Researcher: The target is methylglyoxal synthase from Leptospira interrogans serogroup Icterohaemorrhagiae serovar Lai: MKEVSVPAIKRIVLIAHDNRKEDLVNWVKTHREILSKHQLYGTGTTGKLISEETELPVYRFLSGPLGGDQQIGAKIAEGDLDIVIFFWDPLTAQPHDPDVKALLRIAVLYNVPMACNRSTADYMISSPQFTKTYKKILLSYNTKVKKD

The starting design is an 85-residue minibinder: SPLGAYKLLNAYIAMGNQSGDPEFAQDIANSLAYAKQVVKDAGALNDDVKAFFKDSEIAIDALKKGDKKKYQKAFEKAKKFVDSQ

Here is the predicted structure of the unmutated complex.
């Protein structure tokens, strides 16, 4: 196992399926003071909506032909994202909605905290860890070679 | 950055190696397509990157066929490339 330092100023990605975008915007408005101290990222339409509604700076991933979920996964794999807030829709999914399962797999692999609903996001942002430097443990299964 | 795309693709290949579940073939394929686009946009294609993409395609095929030895060989080559970056 490897310990990695997580900075006090978090790099936070904000993602929502279409029907969850309003809920996510409202959560960001509720916690604007805390979130303004961190570096915020979002998918193209989600990032734009949050920036317009909250006046917070949000770096917008390019949508690209494969959407923003691959860009987010790549940043997680590089160690460049610290927190994932992903309000996904359990009832409906649109063709352009980010892939929940694939992103969850990468977040779990790199031990990146992920909140998929408002309750979890509220618990997470209330933690002292949200604003402090701390150490996280990386799992080692991406380095292991399977033997016969 | 191409590095992040390489690491993401290798992460899915590694999960497929430990699991053996053919479900990962789609995750590898999606990530490979992304990596190809990132490399194209960055103008970063070279013989080592081409070999990495080929190893990724071999991993997809081997996973679908349940060929564990071929998969593991492809994974070892892919990991070596990513570790060298």
């Amino acid at each position: 196992m490897k310990e990695v330092s997580v900075p006090a100023i978090k790099r936070i990605v904000l993602i929502a399926h279409d029907n969850r975008k309003e809920d996510l915007v409202n959560w960001v408005k509720t916690h604007r003071e805390i979130l303004s101290k961190h570096q915020l990222y979002g998918t193209g339409t989600t990032g734009k909506l949050i920036s317009e509604e909250t006046e917070l700076p949000v770096y917008r991933f390019l949508s690209g032909p494969l959407g923003g979920d691959q860009q987010i996964g790549a940043k997680i794999a590089e160690g460049d994202l610290d927190i994932v807030i992903f309000f996904w829709d359990p009832l409906t999914a649109q063709p352009h909605d980010p892939d929940v399962k694939a992103l969850l797999r990468i977040a779990v692999l790199y031990n990146v905290p992920m909140a998929c609903n408002r309750s979890t996001a509220d618990y997470m942002i209330s933690s002292p860890q949200f604003t402090k430097t701390y150490k996280k443990i990386l799992l080692s299964y991406n380095t292991k070679v399977k033997k016969d | 950055s191409p590095l992040g795309a390489y690491k993401l693709l290798n992460a899915y290949i590694a999960m497929g190696n430990q699991s053996g579940d053919p479900e990962f073939a789609q995750d590898i394929a999606n990530s490979l397509a992304y990596a190809k686009q990132v490399v194209k946009d960055a103008g970063a294609l070279n013989d080592d990157v081409k070999a990495f993409f080929k190893d990724s395609e071999i991993a997809i095929d081997a996973l679908k066929k349940g060929d564990k030895k071929k998969y593991q060989k492809a994974f070892e080559k892919a990991k070596k490339f990513v570790d060298s970056q």

Where does it sit?

Modeller: Against the target's helical stretches Gln70 to Glu78 and Lys101 to Tyr110, and a loop around Val145. Every structure and outcome here is computed, and none is measured.

Researcher: Does G4K+L8Y+Q72Y show enhanced predicted affinity over the starting design?

Modeller: No, greatly diminished. Originally, binder Gly4 makes a backbone hydrogen bond to target Glu78, Leu8 nestles among target Gln70, Gly73, Ala74 and Ile106, and Gln72 meets target Val145 and Lys146. The variant cannot be placed reliably. Crowding at positions 4 and 8 is plausible, though no substitution is isolated.

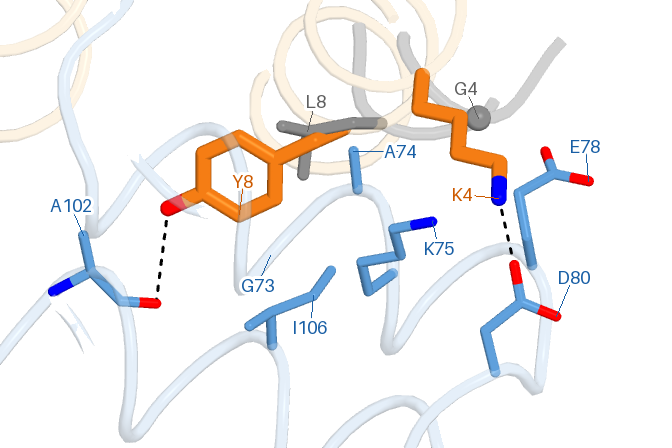
Binder L8Y and G4K near target Gly73, Ala74, Glu78 and Ile106, with old side chains gray, new ones orange and target residues blue. In every panel, a dashed line is a polar contact in that particular model; only those that persist from model to model count as bonds in the text.

Researcher: How does Q18A+E23D+Q72S rate: helps, hurts, or neutral?

Modeller: Neutral, as predicted, so the parent sequence stays. Binder positions 18 and 72 lose hydrogen bonds to the target backbone at Tyr141 and Lys146, and the shorter Asp23 loses salt bridges to target Lys101 and Arg105. These links may be dispensable, or offset by new contacts with the target loop.

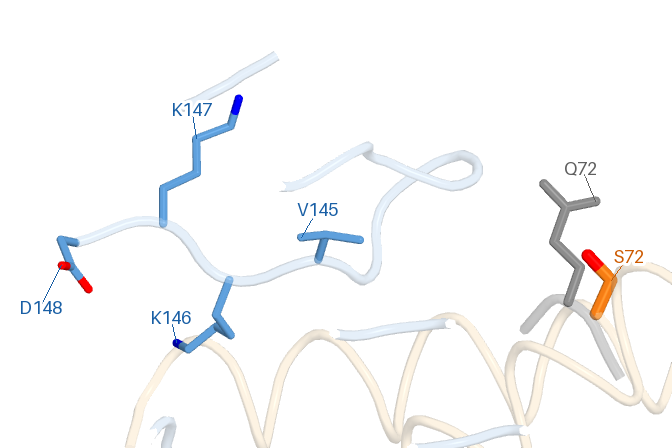
Binder Q72S beside target Val145 to Asp148.

Researcher: In which direction does Q37R push binding?

Modeller: Downward, in the prediction. Binder Gln37 has no lasting contact, whereas arginine hydrogen-bonds to the backbone of target Leu66. However, binder Asp27 loses its salt bridge to target Arg105 and the loop contacts rearrange, which may outweigh that gain.

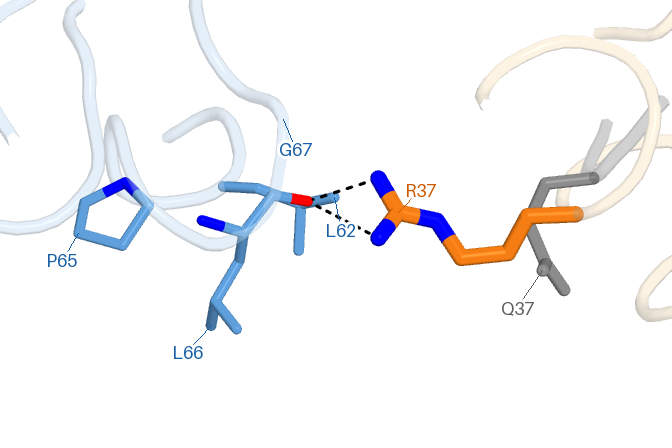
Binder Q37R near target Pro65, Leu66 and Gly67.

Researcher: Does Y12L+E23T weaken or strengthen the association?

Modeller: It is predicted to weaken it. Binder Leu12 still touches target Ile106 but lacks tyrosine's hydrogen bond to the Ala102 backbone. Uncharged Thr23 gives up the salt bridges and only grazes target Arg105. Either loss could be responsible.

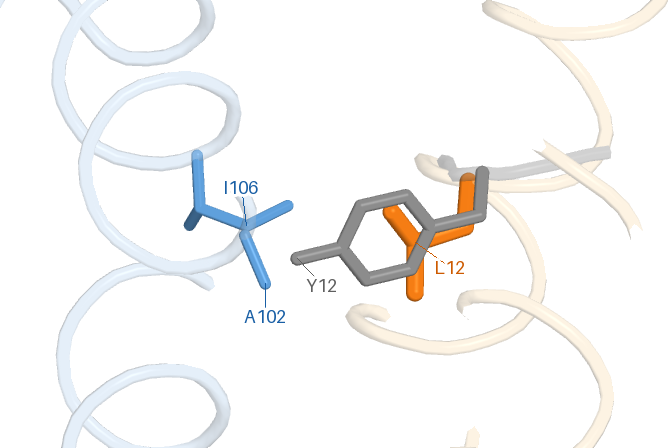
Binder Y12L beside target Ala102 and Ile106.

Researcher: Does Y12F+Q18N+Q72S show enhanced affinity over the parent sequence?

Modeller: Yes, predicted affinity is enhanced, and this becomes the parent sequence. Binder Phe12 trades the hydrogen bond for nonpolar contact with target Ala102, keeping Ile106, and binder Met15 gains target Leu109. Asn18 and Ser72 let go of the target loop. A plain aromatic ring may suit this hydrophobic patch, but the substitutions share the credit.

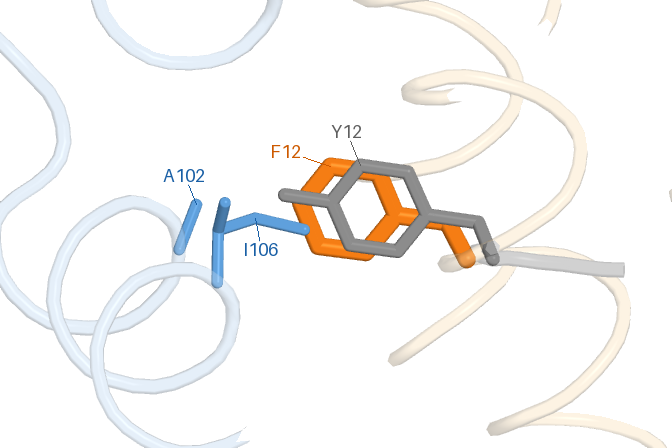
Binder Y12F beside target Ala102 and Ile106.

Researcher: Does F24Y+D27H help, hurt, or leave things neutral?

Modeller: The prediction is neutral, and neither is kept. Binder Tyr24 rests against target Arg105 as phenylalanine does. His27 removes a negative charge near target Asp99, touches Ala102 and hydrogen-bonds to Arg105. That looks favorable, so the contacts don't explain the flat result.

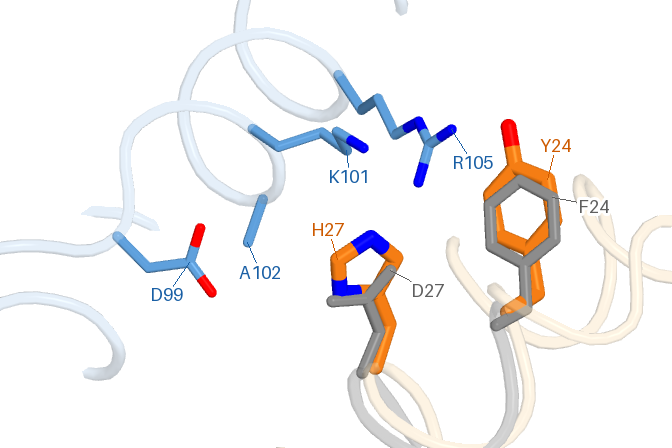
Binder D27H and F24Y near target Asp99, Ala102 and Arg105.

Researcher: Which way does Q37R push binding on the present parent sequence?

Modeller: Nowhere; predicted binding stays about level, and Gln37 remains. Arginine again reaches the backbone of target Leu66. This time binder Asp27 has no salt bridge to lose, perhaps explaining the milder result. The added hydrogen bond brings no net benefit in either setting.

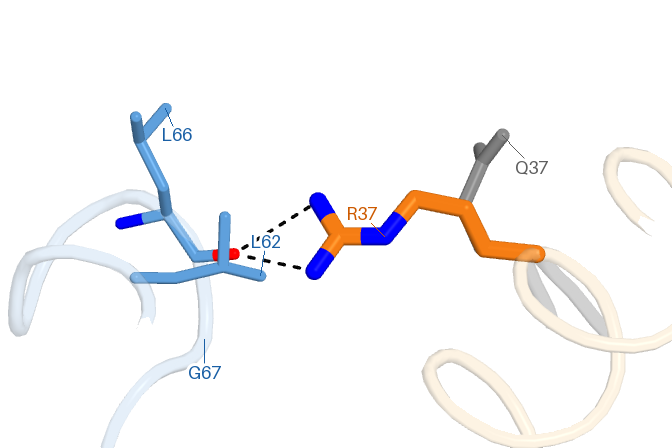
Binder Q37R near target Leu62, Leu66 and Gly67.

Researcher: Does F12L+A74V weaken or strengthen the association?

Modeller: It weakens the modelled association sharply. Binder Leu12 keeps target Ile106 but loses Ala102, and binder Leu8 slips off target Gln70. Binder position 74 has no lasting target contact before or after, though valine could disturb the fold. Both Leu12 variants fare worse, suggesting the ring matters, although neither isolates it.

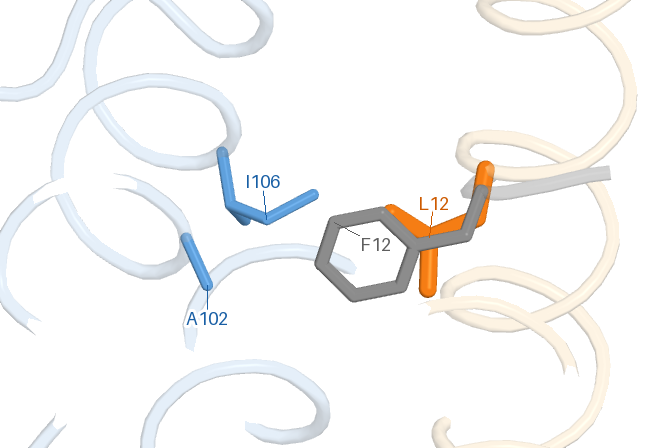
Binder F12L beside target Ala102 and Ile106.

Researcher: Is affinity enhanced with Y6F?

Modeller: No, it is computed to be comparable, and Tyr6 stays. Neither ring engages the target, so removing the hydroxyl probably matters little, despite some new loop contacts elsewhere.

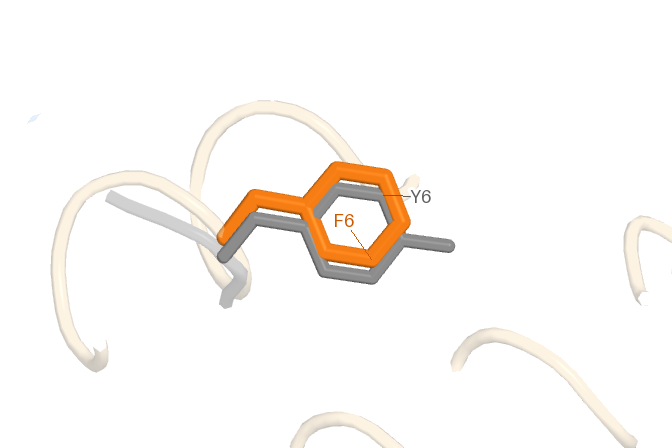
Binder Y6F, with no target residue close enough to draw.

Researcher: How would you rate N17R+D27H?

Modeller: It helps slightly in the prediction and becomes the parent sequence. Binder His27 again replaces a likely repulsion from target Asp99 with contact to Ala102 and a hydrogen bond to Arg105. Position 17 only brushes the target loop either way. Binder Glu23 regains its salt bridge to target Arg105, and Ser31 hydrogen-bonds to target Gln70. Neither substitution can claim the gain alone.

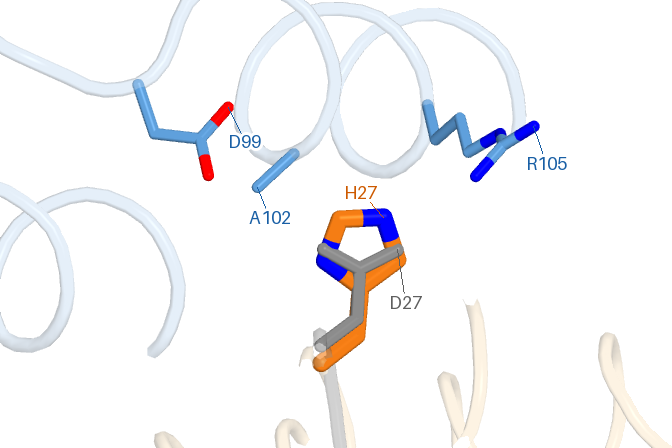
Binder D27H near target Asp99, Ala102 and Arg105.

Researcher: In which direction does F24Y alone push binding?

Modeller: Upward, by prediction, and it joins the parent sequence. The binder's ring stays against target Arg105 and adds a hydrogen bond to it, presumably through the hydroxyl. Binder Met15 and Arg17 also pick up target Leu109 and Val145, respectively. This step isolates the substitution, but F24Y+D27H is neutral without Arg17, so the benefit may depend on context.

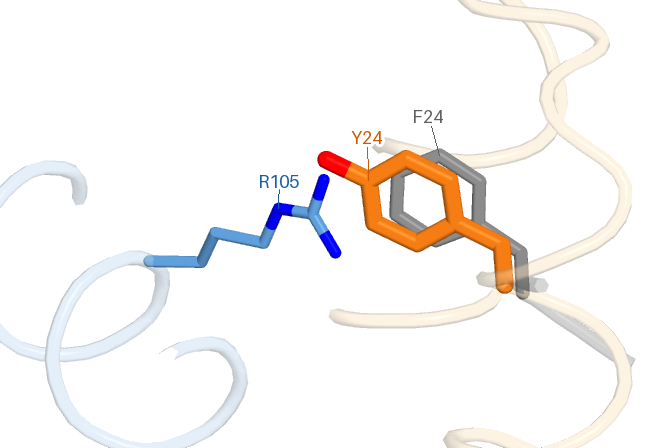
Binder F24Y beside target Arg105.

Researcher: Does L8V weaken or strengthen the association?

Modeller: It is expected to weaken it. Binder Val8 retains target Gly73 and Ile106 but loses Gln70 and Ala74. Valine is still hydrophobic, yet seems too short to fill the space leucine occupies between the target helices.

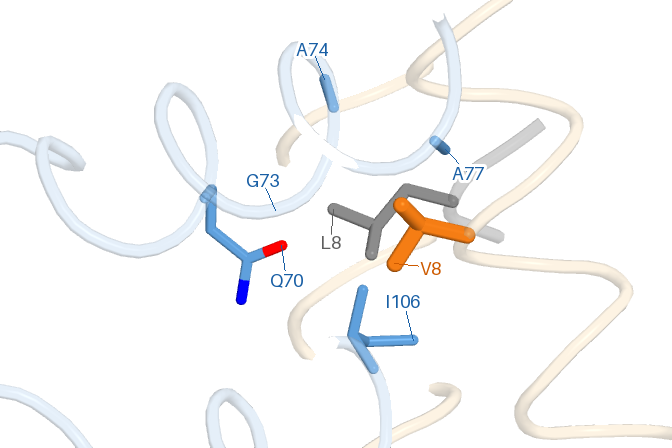
Binder L8V among target Gln70, Gly73, Ala74 and Ile106.

Researcher: Does A11Y+K79E show enhanced affinity?

Modeller: No, predicted affinity is greatly diminished, with no dependable binding arrangement. Binder Ala11 lightly touches target Ile106, Leu109 and Tyr110, while Lys79 has no stable partner. Tyrosine probably overfills the space at position 11, although the charge reversal could contribute.

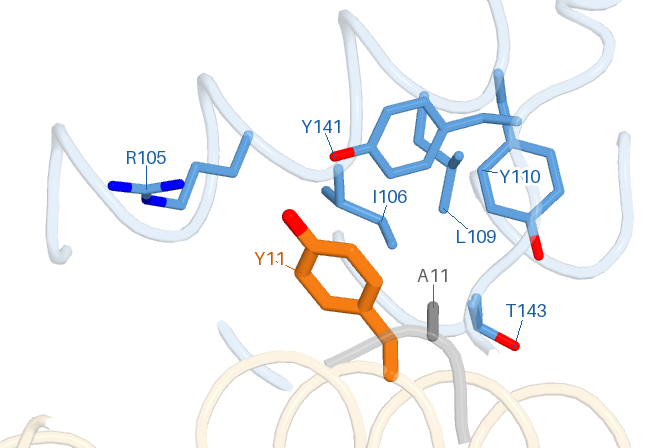
Binder A11Y near target Ile106, Leu109 and Tyr110.

Researcher: Is A5I+N10F+V82M helpful, harmful, or neutral?

Modeller: Neutral in the model, so it is not carried forward. Binder Ile5 firms up a glancing contact with target Ala74, Phe10 newly reaches target Thr143, and position 82 remains off the interface. Extra hydrophobic contact at these spots appears to add little.

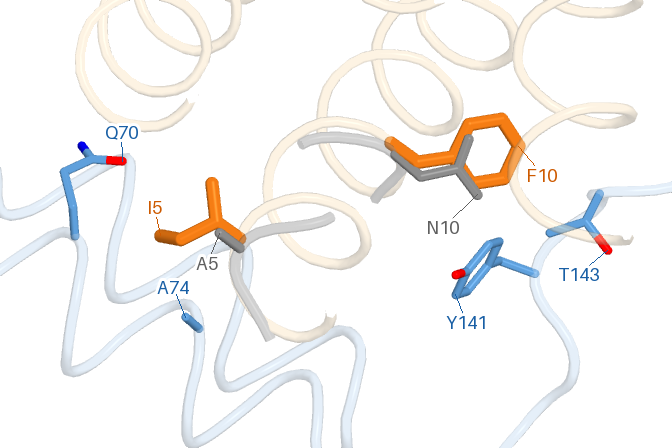
Binder A5I and N10F near target Gln70, Ala74, Tyr141 and Thr143.

Researcher: Where does N10F+N30R push binding?

Modeller: Nowhere much, by prediction, so the parent sequence stands. Binder Phe10 now meets target Tyr141. Arg30 leans on target Gln70, which asparagine only skims, and forms a salt bridge with target Asp69. Binder Met15 loses target Leu109, possibly cancelling these gains.

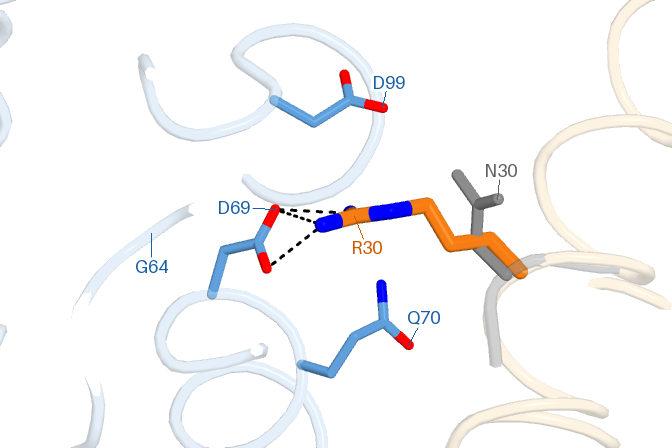
Binder N30R near target Asp69, Gln70 and Asp99.

Researcher: Does S31L+S72M+K79S weaken or strengthen the association?

Modeller: It weakens the predicted association severely, leaving the binder's placement uncertain. In the parent sequence, Ser31 hydrogen-bonds to target Gln70, Ser72 touches target Val145, and Lys79 has no regular target contact. Leucine's side chain is bulkier and cannot make that hydrogen bond, a possible cause that this step doesn't isolate.

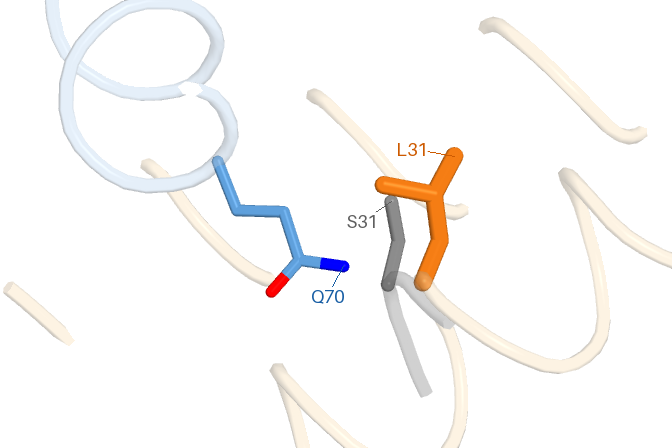
Binder S31L beside target Gln70.

Researcher: Does G4S+K68E+A78L enhance affinity over the parent sequence?

Modeller: No, computed affinity is greatly diminished. Binder Ser4 presses against target Ala74 and Glu78 without glycine's backbone hydrogen bond. Glu68 gains a salt bridge to target Lys147, and binder position 78 stays off the target. Meanwhile, binder Leu8 and Ser31 lose target Gln70, and Phe12 loses target Ile106. A side chain at position 4 may lever the binder away, which would also fit G4K, but neither appears alone.

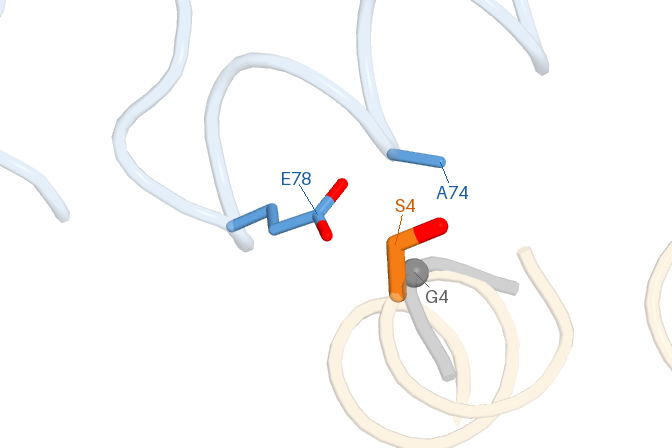
Binder G4S beside target Ala74 and Glu78.

Researcher: Which design is best overall?

Modeller: The one carrying Y12F+N17R+Q18N+F24Y+D27H+Q72S, predicted to be far better than the start, with a confidently modelled interface: SPLGAYKLLNAFIAMGRNSGDPEYAQHIANSLAYAKQVVKDAGALNDDVKAFFKDSEIAIDALKKGDKKKYSKAFEKAKKFVDSQ

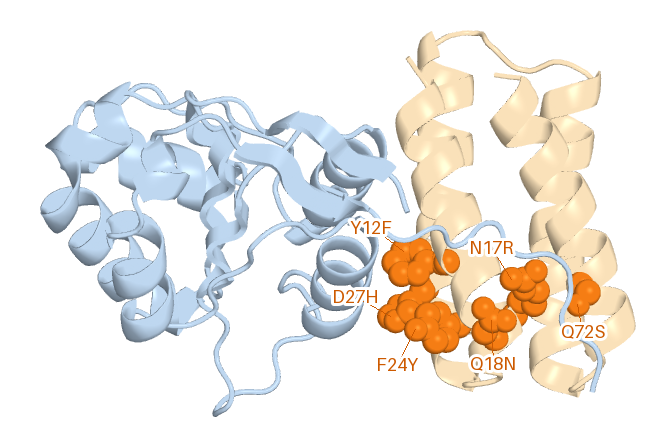
The final complex, with the target pale blue, the binder pale orange and side chains that differ from the start as orange spheres.

Researcher: What does this target want from a binder?

Modeller: The predictions favor a closely fitted hydrophobic face on the binder's first helix: Leu8 spanning the target helices, an aromatic Phe12 over target Ala102 and Ile106, and Met15 against target Arg105 and Leu109. Small residues seem preferable at binder positions 4 and 11, although that evidence comes from combined substitutions.

On the second helix, they favor surrounding target Arg105 with an acidic Glu23 and hydrogen-bonding rings at Tyr24 and His27, with no negative charge at position 27 beside target Asp99. A small, polar Ser31 and an aromatic Tyr34 meet target Gln70. Binder Arg17 hydrogen-bonds to the target backbone at Thr143 and Lys144 in the final model, but contacts with that loop shift often and are a weaker guide.

The predictions argue against shortening binder Leu8, and probably against leucine at position 12 or added bulk at 4, 11 and 31. New peripheral contacts from positions 5, 10, 30 and 37 bring no predicted gain, so preserving the central fit comes first.